A binder for this site on a bacterial polymerase nucleotidyl transferase domain-containing protein faced a mixed chemical surface: helices and adjoining loops on which nonpolar side chains and exposed backbone lay among acidic and basic groups. Variants of a 118-residue nanobody were compared there, each against the running best. All structures and effects on binding were a prediction model's estimates, presumably reasonable but never measured.

Target sequence: MQPLFGLRTEELDIIRGILETAGPELERVAVFGSRAQGNYRPNSDLDLVLYGPLDEKSADRLWTLFQESPLPFSVDVKRYSAIVYLPLRQHIDQVAKPLFVHSAEGWVAEHDPDAAGAYHD

Starting nanobody: ELQLVESGGGLVQAGGSLTVSCAASGRLSDVYFMGWSRQAPGKERELVAVIISDVGIFYADTVKGRFTISRDNAKNTLYLQMNSLKPEDTAMYYCAALTSGPGGGIYWGQGTQVTVSG

Computed backbone of the complex, before any changes:
């Protein structure tokens, strides 16, 4: 099985744990950049866009936790609501792919390939 | 605050075994993961093994079958049993933990050196 966006299961779990430190104002997270487009190397940065009414301080804290984490690549975070540069916003709208959504049970991966079948591999 | 102290490193011959320990003290509630990373000279730090609460235990491919991570909750101590050691396992071994929930953080120990000579 090929990992989602080149992320191993343990890396996804580490990312989820870090996202849980943000509280309920972070509503969902998507991947953009090279990993969303399938044009990446194993050590490529992970580019995340954060959706919801979280403030800049919260996003900066998440960035810091990602830099301090045992992940083997750098993680960049962008607040969707703060993106004023139109070409970047349009790019994200076109290429961003869901990673996690906040639910009653915590952060749930959004990569399930279908409603018609179960996750495999 | 959470404090992590590694011990048990040393010099060992290739093919040998060694156990490193990580004693945890301070705020112990809400630990989401605890694990081991290592950093060899001139290389980036890499994840070796991790225990994630309510999920499971994971190993880097380079150590699967040779290393075993475990935790003694009564002593608040994390262990890494390393068997069939190779010179490429030579590194500083660091213990890490993430406390979950709002206000959570990542904590690292100071590291313990493991040197495998051939």
């Amino acid at each position: 099985m090929q990992p989602l966006f080149g992320l191993r299961t343990e890396e996804l779990d580490i990312i989820r744990g870090i996202l849980e430190t943000a509280g309920p104002e972070l509503e969902r997270v998507a991947v953009f950049g090279s990993r969303a487009q399938g044009n990446y190397r194993p050590n490529s940065d992970l580019d995340l866009v954060l959706y919801g009414p979280l403030d800049e301080k919260s996003a900066d804290r998440l960035w810091t936790l990602f830099q301090e984490s045992p992940l083997p690549f750098s993680v960049d975070v962008k607040r969707y609501s703060a993106i004023v540069y139109l070409p970047l916003r349009q790019h994200i709208d076109q290429v961003a792919k869901p990673l996690f959504v906040h639910s009653a049970e915590g952060w749930v991966a959004e990569h399930d390939p279908d409603a018609a079948g179960a996750y495999h591999d | 605050e959470l404090q992590l102290v590694e011990s048990g490193g040393g010099l060992v011959q290739a093919g040998g075994s060694l156990t490193v320990s990580c004693a945890a003290s301070g705020r112990l509630s809400d630990v989401y993961f605890m694990g081991w990373s290592r950093q060899a000279p001139g290389k980036e730090r890499e994840l070796v093994a991790v225990i994630i609460s309510d999920v499971g235990i994971f190993y880097a491919d380079t150590v699967k079958g040779r290393f075993t991570i475990s935790r003694d909750n009564a002593k608040n101590t994390l262990y890494l049993q390393m068997n069939s050691l190779k010179p490429e396992d030579t590194a500083m071994y660091y213990c890490a933990a993430l406390t979950s929930g709002p206000g959570g953080g990542i904590y690292w120990g100071q590291g313990t050196q493991v040197t495998v000579s051939g």

Numbering is sequential along each chain and follows no antibody scheme. Every swap was made in the binder.

## Mutant 1: L98T

Following L98T, predicted affinity decreased sharply from that of the start. In CDR3, L98 had rested against target G17 and I18, whereas the mutant could not be placed reliably. The shorter, more polar threonine probably failed to cover this nonpolar patch.

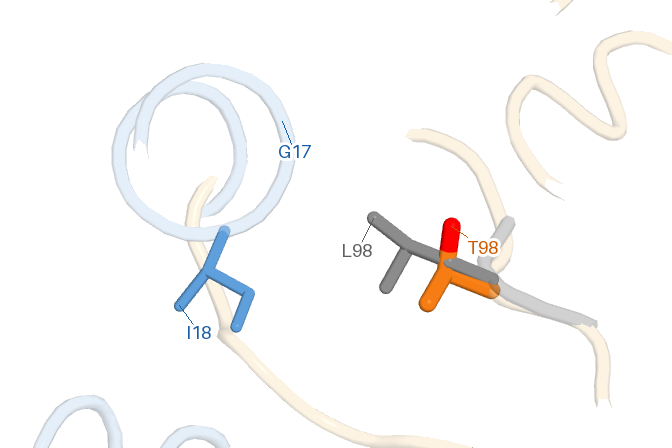
L98T laid onto the earlier pose near target G17 and I18, with the old side chain gray, the new one orange and target residues blue. Only one of the repeated predictions is pictured each time, with dashes for its possible hydrogen bonds; the discussion ignores those that don't recur across predictions.

## Mutant 2: P102I

With P102I in CDR3, the binder was predicted to bind better. Proline had only grazed target E20, T21 and G23; isoleucine lay against G23 and formed a backbone-to-backbone hydrogen bond with E20. Replacing proline frees an amide hydrogen and relaxes the backbone, which may explain the gain. Elsewhere, binder Y32 and V55 gained contact with target D13, and binder I52 with target E10, while binder D61 lost its salt bridge to target R8. P102I was carried forward.

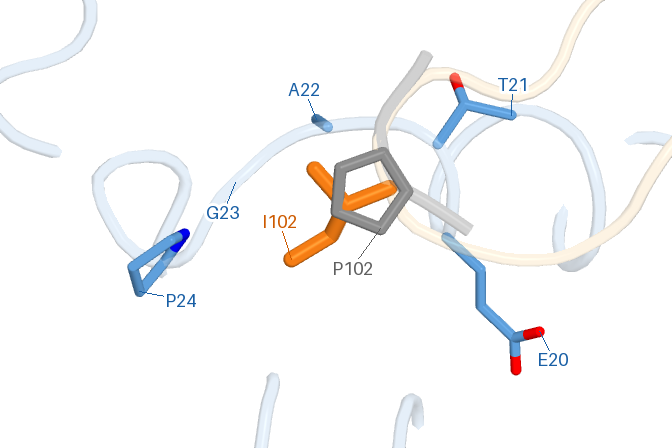
P102I beside target residues E20 to P24.

## Mutant 3: G101S and G103S

For the G101S and G103S variant, computed affinity fell far below the running best. In CDR3, G101 had brushed target E20 and T21, while the G103 backbone had hydrogen-bonded to target R61 and the T21 backbone. No dependable complex emerged. The loop may have needed conformations that favor glycine, although neither swap was isolated.

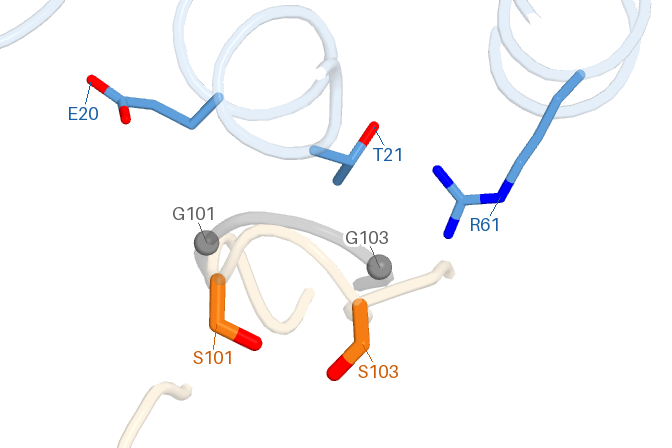
G101S and G103S near target E20, T21 and R61.

## Mutant 4: G101L

When G101L was tried, modelled binding dropped steeply. Leucine merely skimmed target T21, and the backbone bond between binder I102 and target E20 disappeared. A side chain here apparently disturbed the neighboring backbone while offering little in return.

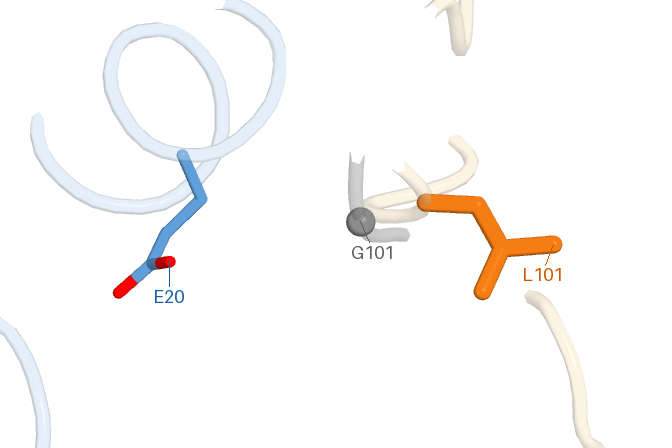
G101L near target E20.

## Mutant 5: V55A

Predicted affinity was roughly maintained following V55A. In CDR2, valine had leaned on target D13, which alanine scarcely reached. This contact between a nonpolar group and an acidic residue seemed to contribute little. The running best kept V55.

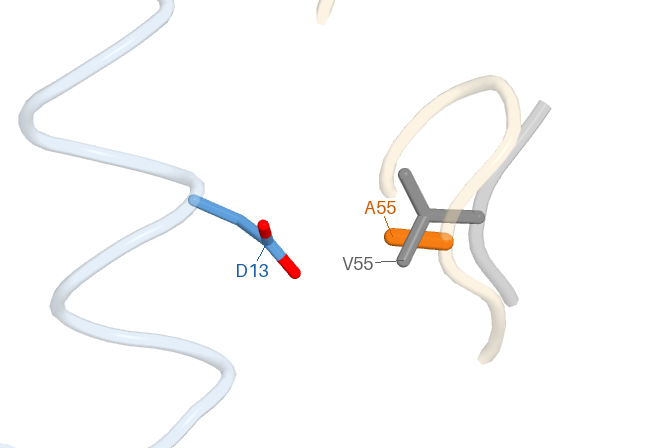
V55A beside target D13.

## Mutant 6: G101Y and I102L

With G101Y and I102L in place, the binder was expected to bind far worse. These positions had met target E20, T21 and G23, but the mutant had no trustworthy placement. Losing G101 was a plausible cause, given G101L, though I102L may have contributed.

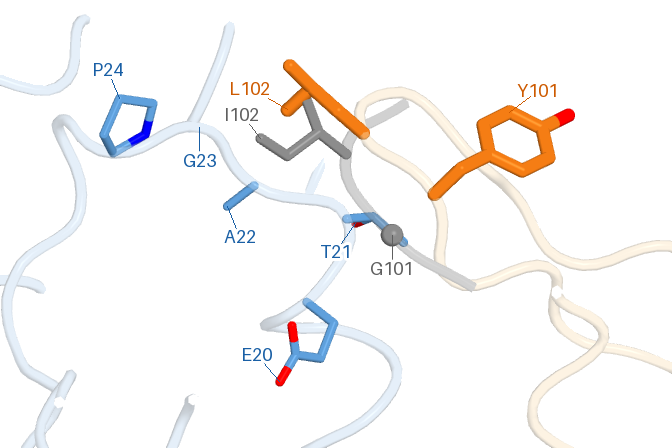
G101Y and I102L beside target residues E20 to P24.

## Mutant 7: F58R and G101Y

For the variant combining F58R and G101Y, predicted affinity fell greatly. The F58 ring in CDR2 had covered target T9 and E10; afterwards the binding geometry was uncertain. Arginine might seem suited to this acidic region, but its effect could not be separated from that of replacing G101.

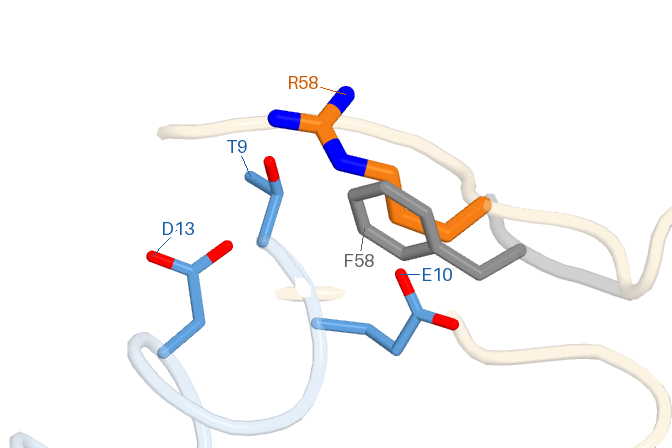
F58R near target T9, E10 and D13.

## Mutant 8: F33Y

F33Y was tried, and computed binding dropped sharply. In CDR1, F33 had nestled against target I14 and P70, and tyrosine gave no credible arrangement. Since only a hydroxyl was added, crowding or the cost of burying a polar group among nonpolar neighbors was a likely explanation.

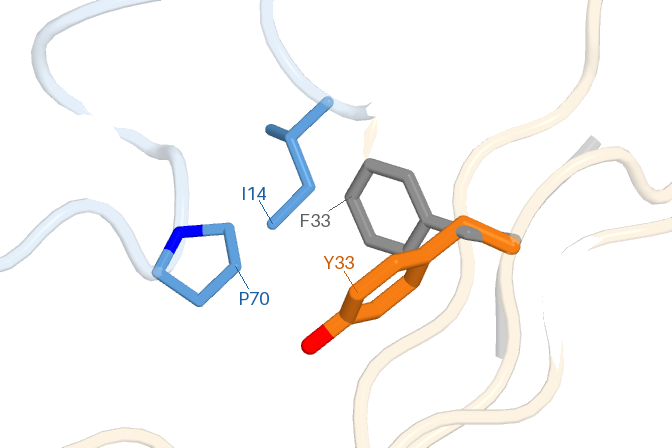
F33Y beside target I14 and P70.

## Mutant 9: Y32V

Following Y32V, modelled affinity decreased greatly. This CDR1 tyrosine had lain across target D13 and G17 and hydrogen-bonded to the D13 backbone. The mutant found no settled position, presumably because valine lacked both the ring's reach and its hydroxyl.

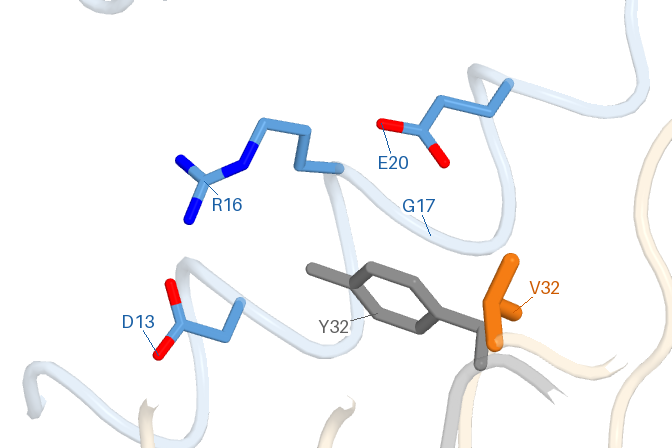
Y32V near target D13, R16, G17 and E20.

## Mutant 10: F58Y

With F58Y in place, the binder was predicted to bind better. Tyrosine preserved the contacts with target T9 and E10 and added a hydrogen bond to D13, although binder I52 and V55 lost their packing against target E10 and D13, respectively. Unlike position 33, this position offered polar surroundings that plausibly suited a hydroxyl. F58Y joined P102I in the running best.

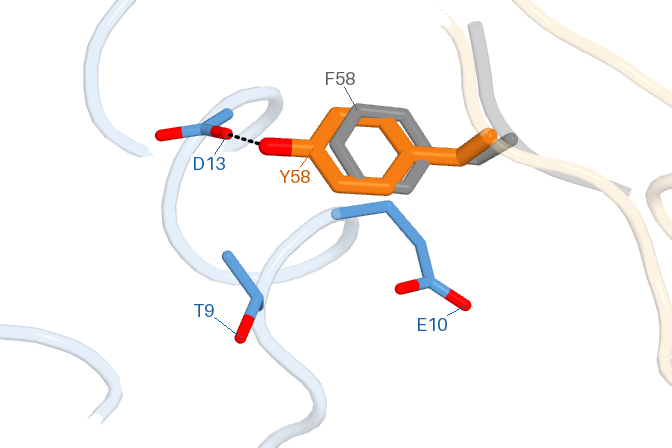
F58Y beside target T9, E10 and D13.

## Mutant 11: I52Q

For the I52Q variant, computed affinity fell steeply. In CDR2, I52 had pressed against target D13, and glutamine left the complex poorly defined. Despite the acidic partner, a compact nonpolar shape appeared to matter more than the capacity for hydrogen bonding.

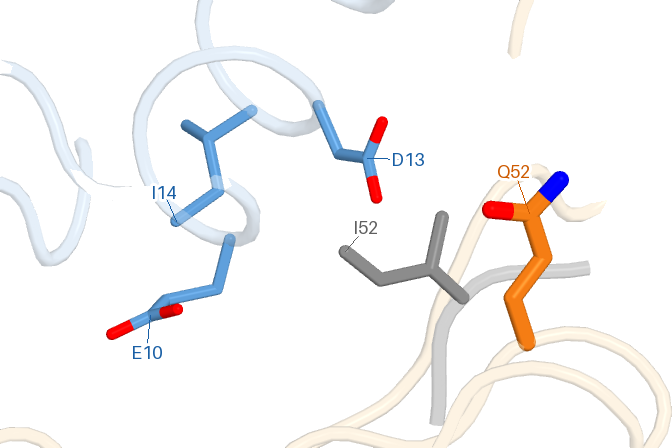
I52Q near target E10, D13 and I14.

## Mutant 12: I106N

When I106N was tried, predicted binding dropped heavily. This CDR3 isoleucine had sat among target I18, L65, E68 and S69, whereas the mutant had no reliable fit. The asparagine amide is costly to remove from water and was probably a poor partner for the target's isoleucine and leucine.

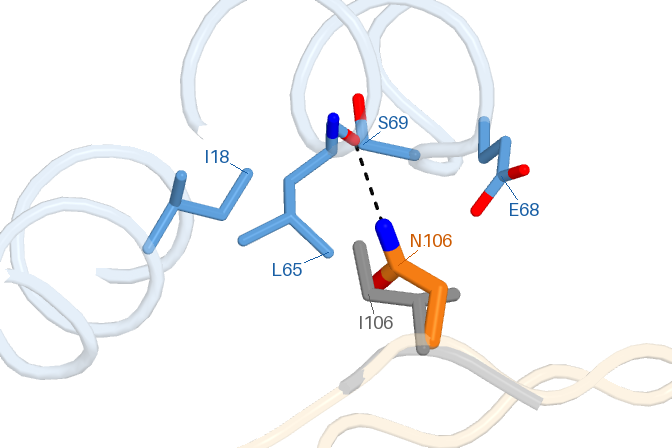
I106N among target I18, L65, E68 and S69.

## Mutant 13: I102L and G103T

Modelled affinity decreased sharply following I102L and G103T. Binder residue 102 exchanged its contacts with target E20 and G23 for a backbone hydrogen bond to target R61. Binder T103 lost glycine's bonds to target T21 and R61, only brushing the latter. The loop seemed to have shifted unfavorably, though neither swap could be blamed alone.

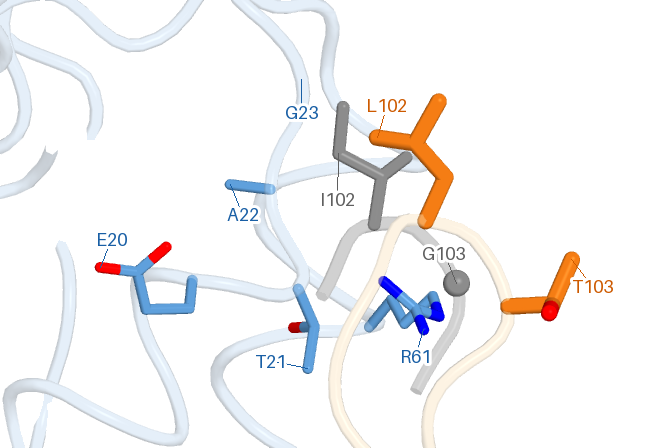
I102L and G103T near target E20 to G23 and R61.

## Mutant 14: I102L and G104D

Carrying I102L and G104D, the binder was expected to bind much worse. The binder's G104 backbone had hydrogen-bonded to target R61, and the mutant yielded no convincing complex. Aspartate could in principle pair with that arginine, but may have distorted the loop. The share of I102L again remained unknown.

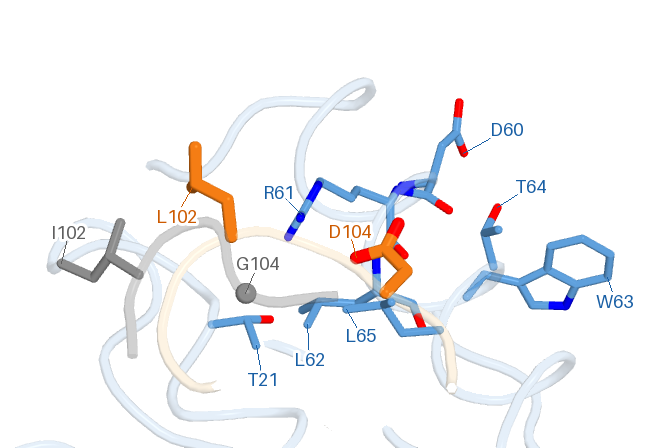
G104D and I102L laid onto the earlier pose near target T21 and D60 to L65.

## Mutant 15: Y58S

For the Y58S variant, predicted affinity stayed about level. Serine retained contact with target E10 but lost T9 and the bond to D13, while binder I52 regained its contact with target E10, perhaps in compensation. Neither the ring nor its hydrogen bond therefore appeared essential. The running best kept Y58.

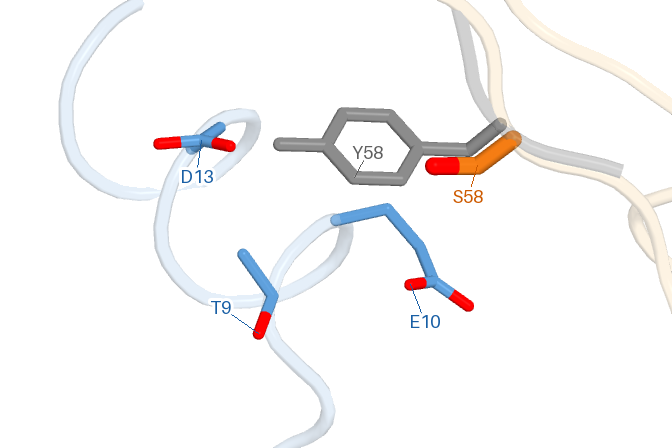
Y58S beside target T9, E10 and D13.

## Mutant 16: L98Q

L98Q was tried, and modelled binding dropped far below the running best. Leucine's fit against target G17 and I18 gave way to an uncertain placement. Glutamine is longer than threonine yet also fared badly, suggesting that reach could not substitute for leucine's shape and nonpolar character.

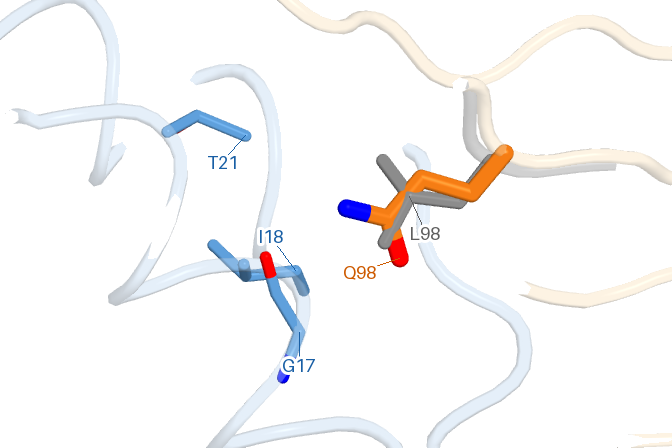
L98Q near target G17, I18 and T21.

## Mutant 17: V31L and G105R

Following V31L and G105R, predicted affinity increased. Position 31 in CDR1 made no persistent target contact before or after. In CDR3, G105 had lightly touched target R61 and L65, and arginine brought a like charge near R61, ordinarily a repulsive arrangement. The contacts did not explain the gain, and neither swap was tested alone. Both were carried forward.

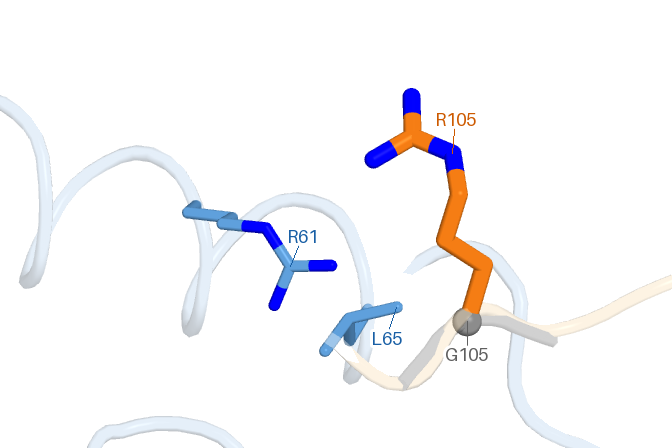
G105R near target R61 and L65.

## Mutant 18: L98F and G103N

With L98F and G103N in place, computed binding was far worse. Phenylalanine kept target G17 and I18 and also reached T21, but binder N103 lost the backbone bonds to target T21 and R61. Binder I102 left target G23 and gained a backbone bond to R61, while binder I106 lost target I18. Either swap could have unsettled CDR3.

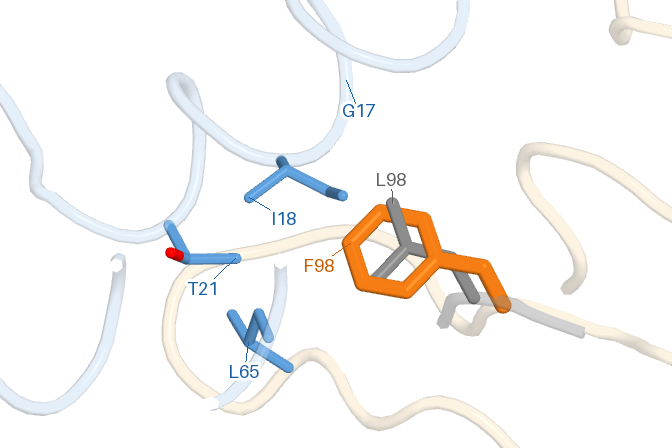
L98F among target G17, I18, T21 and L65.

## Mutant 19: Y58K

For the Y58K variant, predicted affinity fell sharply. Tyrosine had engaged target T9, E10 and D13, but lysine produced no dependable complex despite the nearby acids. Because serine had been tolerated, ring loss was an unlikely sole cause; a long cationic chain may have been disfavored near target R8.

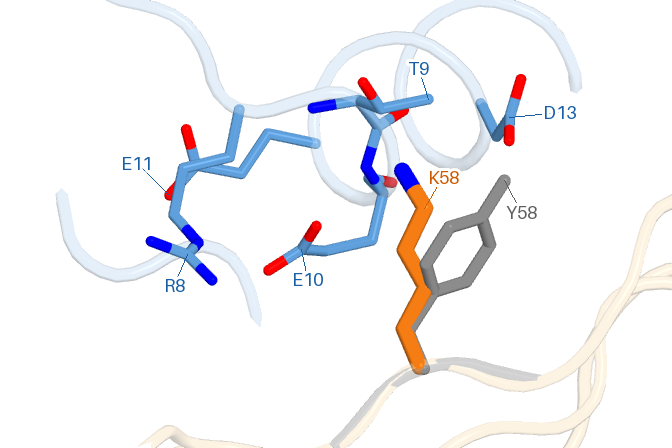
Y58K laid onto the earlier pose near target R8 to E11 and D13.

## The resulting design

The best design overall was mutant 17, which carried V31L, F58Y, P102I and G105R and was predicted to bind far better than the start.

Final sequence: ELQLVESGGGLVQAGGSLTVSCAASGRLSDLYFMGWSRQAPGKERELVAVIISDVGIYYADTVKGRFTISRDNAKNTLYLQMNSLKPEDTAMYYCAALTSGIGGRIYWGQGTQVTVSG

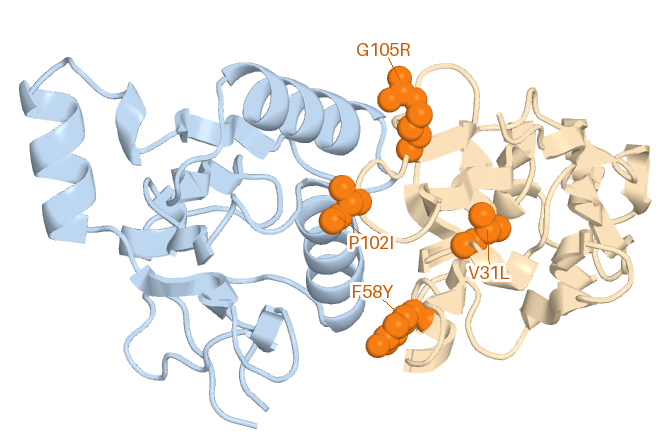
The whole final complex, with the target pale blue, the binder pale orange and side chains differing from the start as orange spheres.

Its interface was modelled with confidence. In the binder framework, L47 and W108 rested on target P70, while R45 and W108 hydrogen-bonded to the backbones of target S69 and E68, respectively. Target R8 again formed a salt bridge with binder D61, with the like charge of binder K64 nearby. Binder I102 still met target G23, although its bond to E20 was no longer evident.

Overall, the predictions favored a nonpolar binder core: F33 against target I14 and P70, L98 against target G17 and I18, and I106 against target I18 and L65. Around target D13, they favored tyrosine at binder position 32, isoleucine at 52, and a neutral, hydroxyl-bearing tyrosine or serine at 58. In CDR3, they favored isoleucine at 102 amid glycines at 101, 103 and 104, letting the backbone meet target T21 and R61, although the last two glycines were only replaced in double mutants. The changes to avoid were added polarity in the core or at 52, valine at 32, lysine at 58, and side chains on those glycines.